# Tuning a nanobody against a Ruminococcus DUF3781 protein

The target was a DUF3781 domain-containing protein from Ruminococcus.

Target sequence: MKDNIELLKHIDELHTTDMGELRIARNTGCAPANAVEFCREIITDCDAVITRRGKNFYALCGGIEITVNASSFTIITAHKHRENIDN

Starting nanobody, numbered sequentially along the chain: QVQLQESGGGLVQAGGSLRLSCAASGRTDNVYTMGWYRQAPGKERELVATILRDGFIRYADSVRGRFTIARDNAKNTVYLQMNSLNPEDTAVYYCNARSLDIETGIRSQYWGQGTQVTVSS

A model of the two together, with the target as the first chain:
């Protein structure tokens, strides 16, 4: 099964919430108004590794990981690929 | 499957302007992103600007306000207008295209041969 096919077929449907824009901007340094487009650019990169785990897609490229809900195509968050266990 | 041909490079004095063009040919219907990268001697290739099919543009911080990227989807051509050039802009500039087939999810990346831009002080 090709997880990248599912996400990439819906690339134009990506969206996020007002809080998601702020979270993505804070974590990545992009402008909040550009949060969705920033994530779309990363997800469409040929080097992006896209997997599905449970209810979400995860796209990893250039040290940035993007989490997208697989049912709604809502971008939940974007952040640096972390090495720490979150508490 | 996609060929890229850059043009417009050359020698210019500091403060001057150049306009780069990159024409895509071949199977261009799936080209989702076009852009420009550059590589100076002894440095890694770096992003200059990208433009998506939907018009979203991203610039490197070092060129914001001085360079403008534009895309003509009908001609499958991307342009980079470079103003207020300084010697630090000296590099080989490469056109880049990324294709995405949304029916299959297949991605591909293509590079031009590069065009030299030299800015003298």
């Amino acid at each position: 099964m090709k997880d990248n096919i599912e996400l990439l077929k819906h690339i134009d449907e990506l969206h996020t919430t007002d809080m998601g824009e702020l979270r993505i901007a804070r974590n990545t340094g992009c402008a909040p108004a550009n949060a969705v487009e920033f994530c779309r650019e990363i997800i469409t990169d040929c080097d992006a590794v896209i997997t599905r785990r449970g209810k979400n897609f995860y796209a990893l490229c250039g040290g940035i990981e993007i989490t997208v809900n697989a049912s709604s195509f809502t971008i939940i968050t974007a952040h640096k690929h972390r090495e720490n266990i979150d508490n | 499957q996609v060929q890229l041909q850059e043009s417009g490079g050359g020698l210019v004095q500091a403060g001057g302007s150049l306009r780069l063009s990159c024409a895509a040919s071949g199977r261009t219907d799936n080209v989702y992103t076009m852009g420009w990268y550059r590589q100076a001697p002894g440095k890694e290739r770096e992003l200059v600007a990208t433009i998506l099919r939907d018009g979203f543009i991203r610039y490197a911080d070092s060129v914001r306000g001085r360079f403008t990227i534009a895309r003509d989807n009908a001609k499958n051509t991307v342009y980079l207008q470079m103003n207020s050039l300084n010697p630090e802009d000296t590099a080989v500039y490469y056109c880049n295209a990324r294709s995405l087939d949304i029916e299959t999810g297949i991605r591909s990346q293509y590079w031009g041969q590069g065009t030299q831009v030299t800015v003298s002080s």

All structures and binding outcomes here were predicted by computation, and none was measured in an assay.

## Variant 1

Tyr32→Arg/Leu52→Ser gave a large predicted gain over the starting nanobody. In CDR1, Tyr32 had hydrogen-bonded to the target's Asp12 and rested against its Thr44. Arg32 formed a salt bridge with Asp12, which may have outweighed repulsion from the target's nearby Arg40.

In CDR2, the smaller Ser52 gave up most of leucine's contact with target Glu41. That glutamate lost its bonds to binder Thr50 and Arg58 but gained a hydrogen bond from Thr33. Both substitutions were kept as the running best.

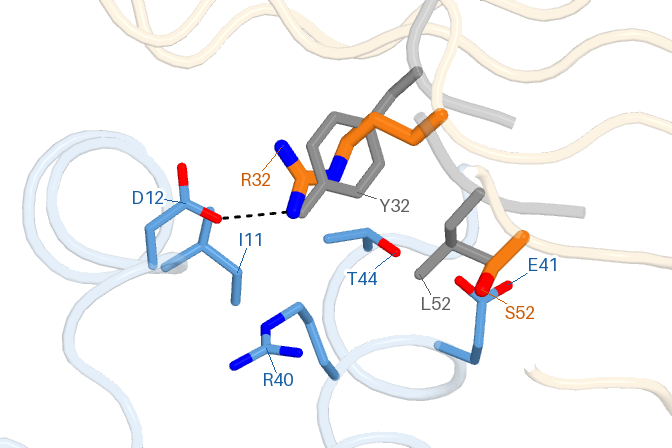
Tyr32→Arg/Leu52→Ser, with old side chains in gray, new ones in orange, and target residues including Asp12, Arg40 and Glu41 in blue. Each close-up shows one of several predicted models, with close polar atoms joined by dashes; some don't hold up in repeat predictions, and the text doesn't count them.

## Variant 2

Leu100→Asp/Ile102→Lys/Ser108→Met, all in CDR3, brought a large predicted loss. The nanobody could no longer be placed reliably. Of the three original residues, only Leu100 had made substantial contact, with the target's Leu8 and Ile11, so a charge on that hydrophobic patch was a plausible cause.

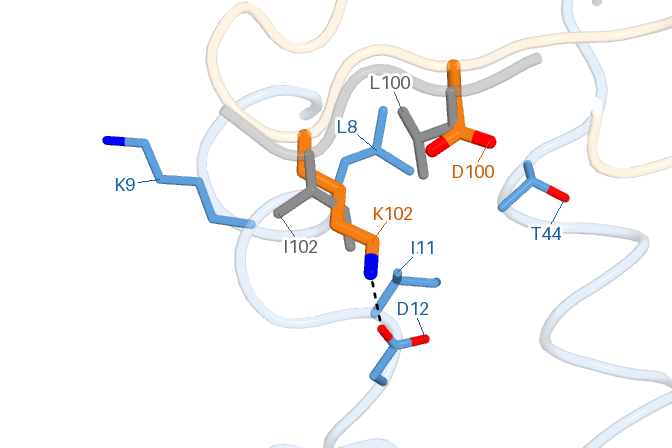
Leu100→Asp/Ile102→Lys beside target Leu8, Lys9, Ile11 and Asp12.

## Variant 3

Arg53→Lys/Leu100→Ile/Ile102→Leu left predicted binding about level and was not kept. Ile100 still met the target's Leu8, trading Ile11 for Thr44, while Leu102 stayed peripheral and Lys53 lost a faint contact with target Asp12. The hydrophobic patch seemed to tolerate a reshaped aliphatic side chain.

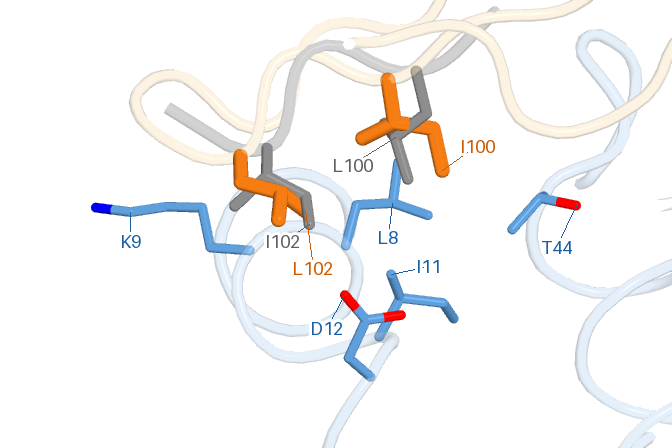
Leu100→Ile/Ile102→Leu with target Leu8, Ile11 and Thr44.

## Variant 4

A large predicted loss followed Arg98→Gly/Gly105→Asn, and the binding geometry became uncertain. In CDR3, Arg98 had formed salt bridges with the target's Glu41 and Asp45, which glycine cannot do. Asn105 also added bulk near the target helix bearing Ile5, Leu8 and Lys9, so either substitution could have contributed.

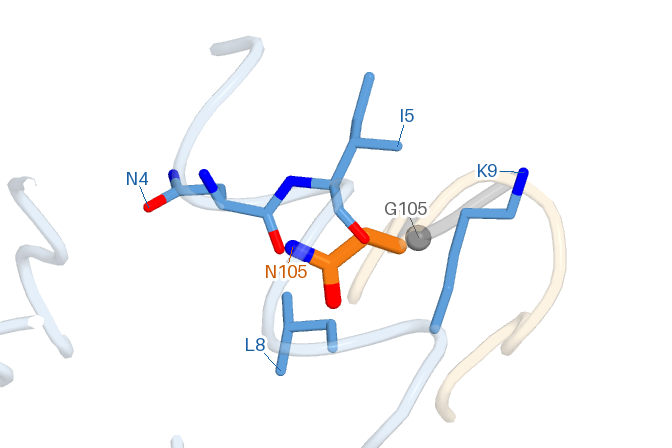
Gly105→Asn laid onto the earlier pose, near target Ile5, Leu8 and Lys9.

## Variant 5

Thr33→Val/Ser52→Asn/Arg107→Ile produced a predicted loss. Valine lacks the hydroxyl of Thr33, and the hydrogen bond to target Glu41 disappeared. Ile107 stayed against the target's Leu8, Thr44 and Cys46 but lost arginine's bonds to the backbone of Asp45 and Ala48. New hydrogen bonds from Asn52 to target Glu37 and Glu41 apparently did not compensate.

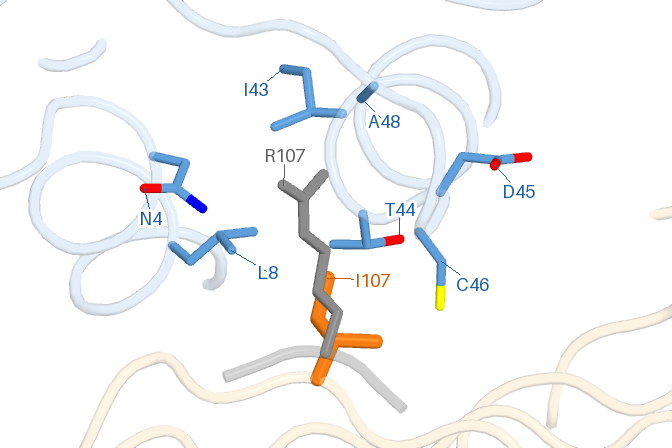
Arg107→Ile among target Leu8, Thr44, Asp45, Cys46 and Ala48.

## Variant 6

With Arg53→Ile/Ser108→Leu, the prediction hardly moved, and the running best stood. Arg53 had only brushed target Asp12, and Ser108 target Cys46. Neither hydrophobic replacement built a firmer contact, suggesting that both positions lay at the margin of the interface.

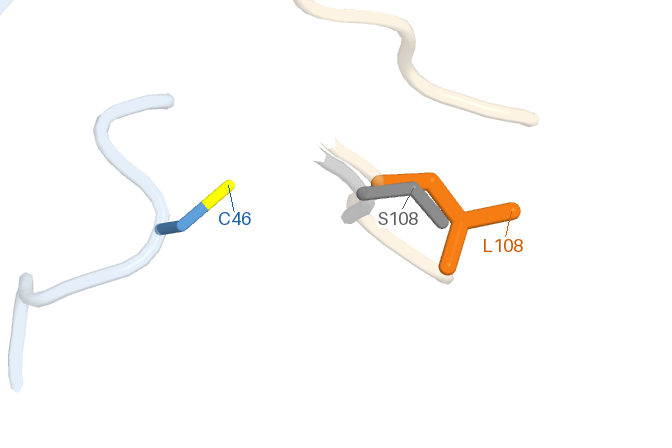
Ser108→Leu next to target Cys46.

## Variant 7

Arg32→Lys/Arg58→Met led to a large predicted loss, with no dependable model of the complex. Lysine kept the positive charge but may have lacked the reach and forked tip that suited arginine to target Asp12. Arg58 had only grazed target Ile42, although removing its charge near an acidic helix could also have mattered.

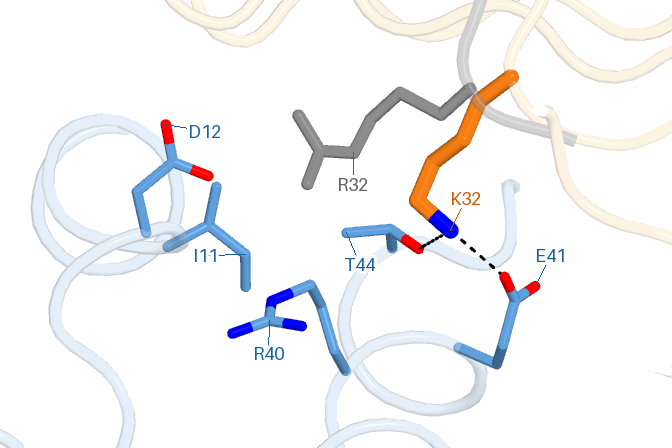
Arg32→Lys with target Asp12, Arg40 and Glu41.

## Variant 8

Ile102→Val/Gln109→Arg made no appreciable predicted difference and was set aside. Val102 remained in light contact with the target's Leu8 and Lys9. Arg109 added salt bridges to target Asp45 and Asp47 and leaned on Cys46. Such pairs may earn little at an interface's edge, where water competes for the charges.

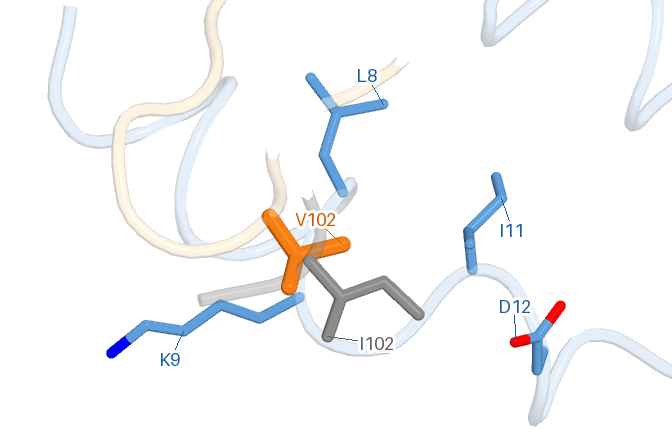
Ile102→Val near target Leu8, Lys9, Ile11 and Asp12.

## Variant 9

The result of Phe56→Ile/Arg98→Tyr/Gly105→Phe was a large predicted loss, and no clear binding mode emerged. Phe56 had lain across the target's Asn34, Glu37, Phe38 and Glu41, a surface isoleucine might cover less well. Tyr98 had no charge to sustain arginine's salt bridges, and Phe105 put a ring where there had been no side chain.

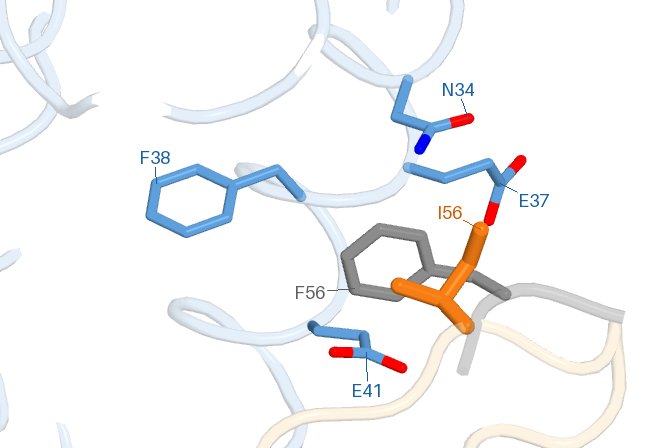
Phe56→Ile facing target Asn34, Glu37, Phe38 and Glu41.

## Variant 10

Asp54→Lys/Phe56→Leu/Arg107→Ile produced a predicted gain and became the running best. In CDR2, Asp54 had sat near the target's similarly charged Glu37. Lys54 rested against that glutamate, plausibly relieving repulsion despite approaching target Arg40.

Leu56 preserved phenylalanine's contacts, and Ile107 again kept its packing without arginine's backbone bonds. Binder Ser52 and Arg98 gained hydrogen bonds to target Glu37 and the Thr44 backbone, respectively. Having now appeared in both a loss and a gain, Ile107 looked at least tolerable.

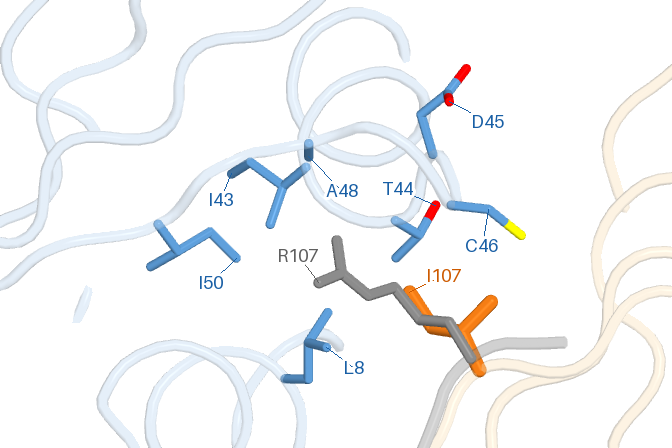
Arg107→Ile beside target Leu8, Thr44 and Cys46.

## Variant 11

Thr33→Val/Ser52→Ala/Ile102→Ser gave a large predicted loss and left the nanobody's placement unresolved. The first two substitutions removed hydroxyls from residues that had hydrogen-bonded to the target's Glu41 and Glu37. That seemed a likelier cause than losing the light contacts of Ile102.

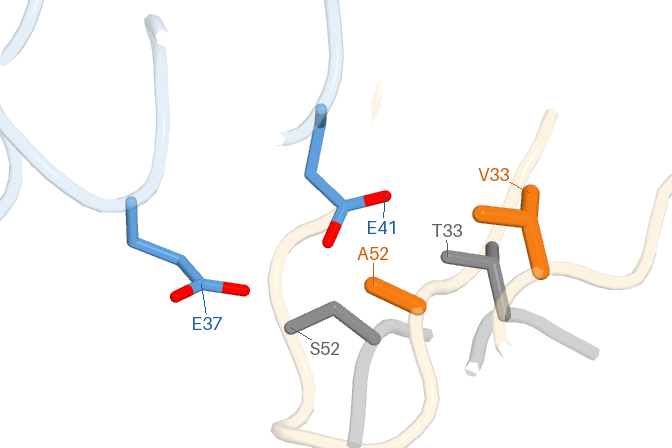
Thr33→Val/Ser52→Ala opposite target Glu37 and Glu41.

## Variant 12

A predicted gain followed Leu100→Val/Glu103→Ser, and both substitutions joined the running best. The shorter Val100 sat against the target's Thr44 instead of Leu8 and Ile11. Position 103 lost a backbone hydrogen bond to target Lys9, keeping only a glancing contact. These changes did not readily explain the gain.

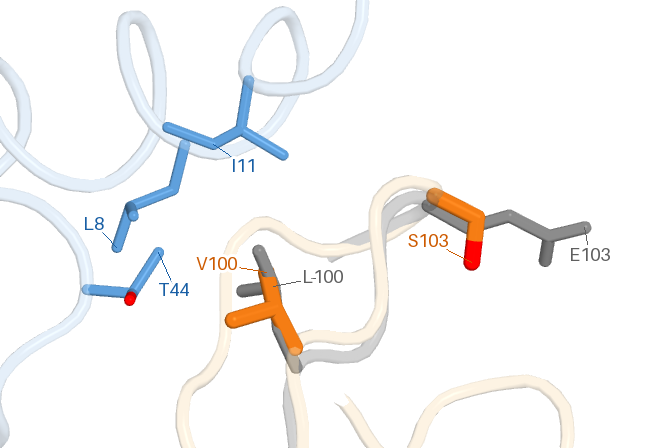
Leu100→Val/Glu103→Ser with target Leu8, Ile11 and Thr44.

## Variant 13

Thr33→Leu/Arg53→Gln/Arg98→Asn resulted in a large predicted loss. Arg98 had paired with the target's Glu41, hydrogen-bonded to Thr44 and stretched along Asp45 and Cys46, whereas the short, neutral Asn98 scarcely reached Thr44. Leu33 touched target Glu41 without a hydrogen bond, and Gln53 stayed marginal. A restored salt bridge from binder Arg58 to Glu41 was apparently too little in exchange.

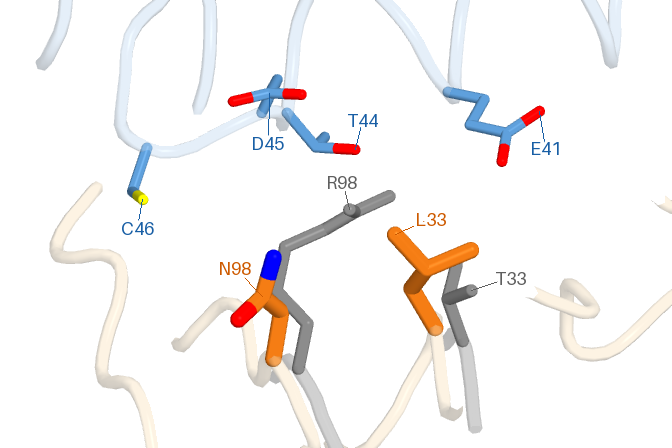
Thr33→Leu/Arg98→Asn near target Glu41, Thr44, Asp45 and Cys46.

## Variant 14

For Arg53→Ser/Gly105→Pro, the predicted loss was large, and no trustworthy arrangement was found. Position 53 had tolerated other residues, which pointed toward Pro105. Its rigid ring may have distorted CDR3 or crowded the target helix that glycine had skimmed.

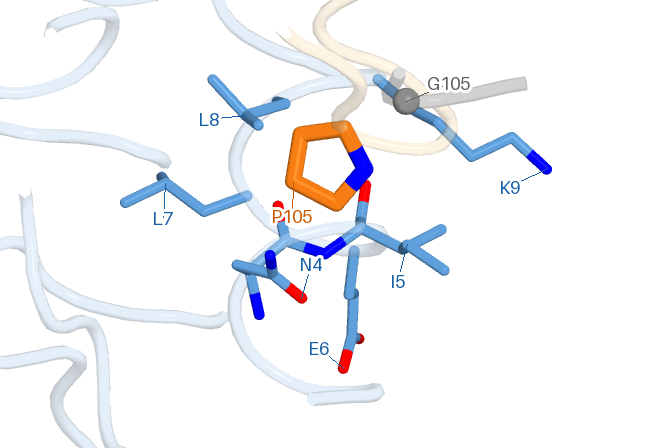
Gly105→Pro overlaid on the earlier pose, with target Ile5, Leu8 and Lys9.

## Variant 15

Val100→Phe/Ile107→Leu brought a large predicted loss, with the complex poorly defined. Both original side chains had nestled against the target's Thr44, and Ile107 also against its Leu8. The replacements were still hydrophobic, so excess bulk or altered branching was the probable difficulty.

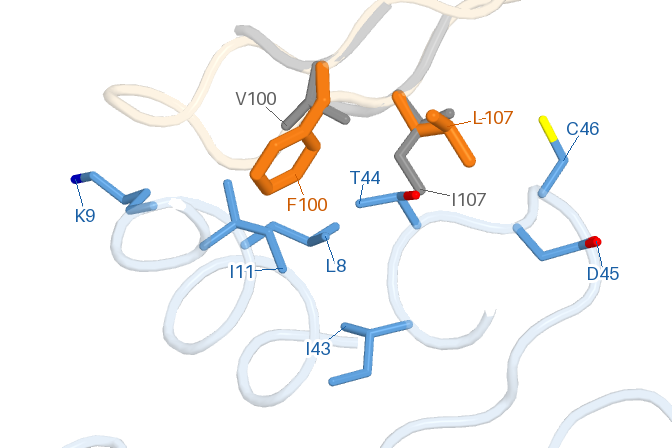
Val100→Phe/Ile107→Leu laid onto the earlier pose, beside target Leu8, Ile11 and Thr44.

## Variant 16

With Arg32→Ser/Arg98→Thr/Gly105→Phe came a large predicted loss and no settled orientation. Short, neutral side chains replaced both arginines that had formed salt bridges to the target's Asp12 and Glu41. Phe105 may have added crowding, though its share could not be separated.

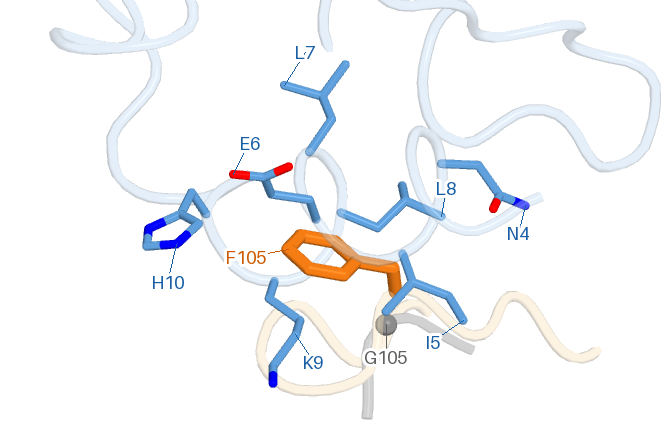
Gly105→Phe superimposed on the earlier pose, near target Ile5, Leu8 and Lys9.

## Variant 17

Ser52→Arg/Arg98→Ile led to a large predicted loss, leaving the new contacts uncertain. Ile98 could not reproduce arginine's polar bonds to the target's Glu41 and Thr44. Arg52 complemented target Glu37 and Glu41 in charge, but may have been too big for the space serine had occupied.

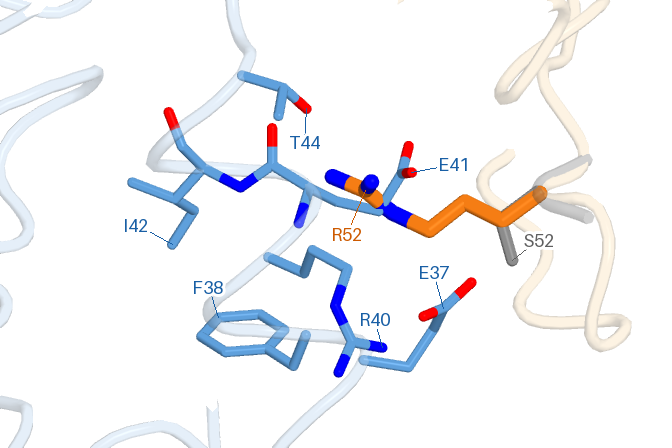
Ser52→Arg placed on the earlier pose, with target Glu37, Arg40 and Glu41.

## The final design

Variant 12 was the overall best, carrying Tyr32→Arg/Leu52→Ser/Asp54→Lys/Phe56→Leu/Leu100→Val/Glu103→Ser/Arg107→Ile. It showed a large predicted gain over the start, and its interface was modelled with moderate confidence.

Final sequence: QVQLQESGGGLVQAGGSLRLSCAASGRTDNVRTMGWYRQAPGKERELVATISRKGLIRYADSVRGRFTIARDNAKNTVYLQMNSLNPEDTAVYYCNARSVDISTGIISQYWGQGTQVTVSS

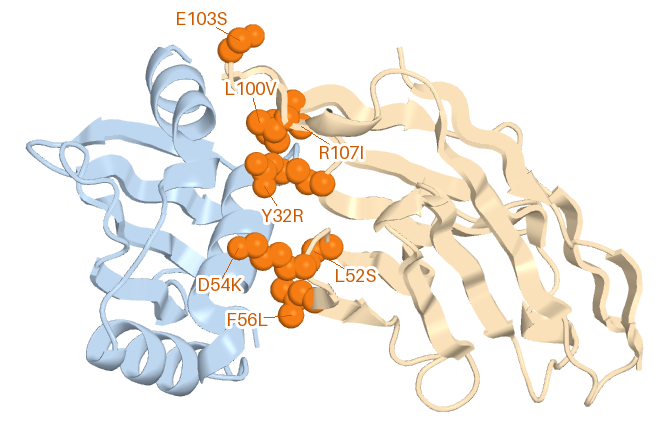
The final complex, with the target in pale blue, the nanobody in pale orange and the substituted side chains as orange spheres.

## What this target wants

The predictions favored positive charges and small hydrogen-bond donors facing the target's acidic residues: binder Arg32 for Asp12, Arg98 and Thr33 for Glu41, and Ser52 and Lys54 for Glu37. They also favored modest aliphatic side chains, with Leu56 against the target's Asn34 and Phe38, Val100 against its Thr44, and Ile107 against its Leu8 and Thr44.

Every variant that replaced binder Arg32, Thr33, Arg98 or Gly105 showed a predicted loss, as did those with a charge or aromatic ring at position 100. Extra salt bridges from position 109 brought no evident benefit. Because substitutions always came in groups, these individual roles remain inferences. Taken together, the predictions favored keeping both arginines and both hydroxyls, preserving glycine at 105, and avoiding extra bulk where CDR3 meets the target.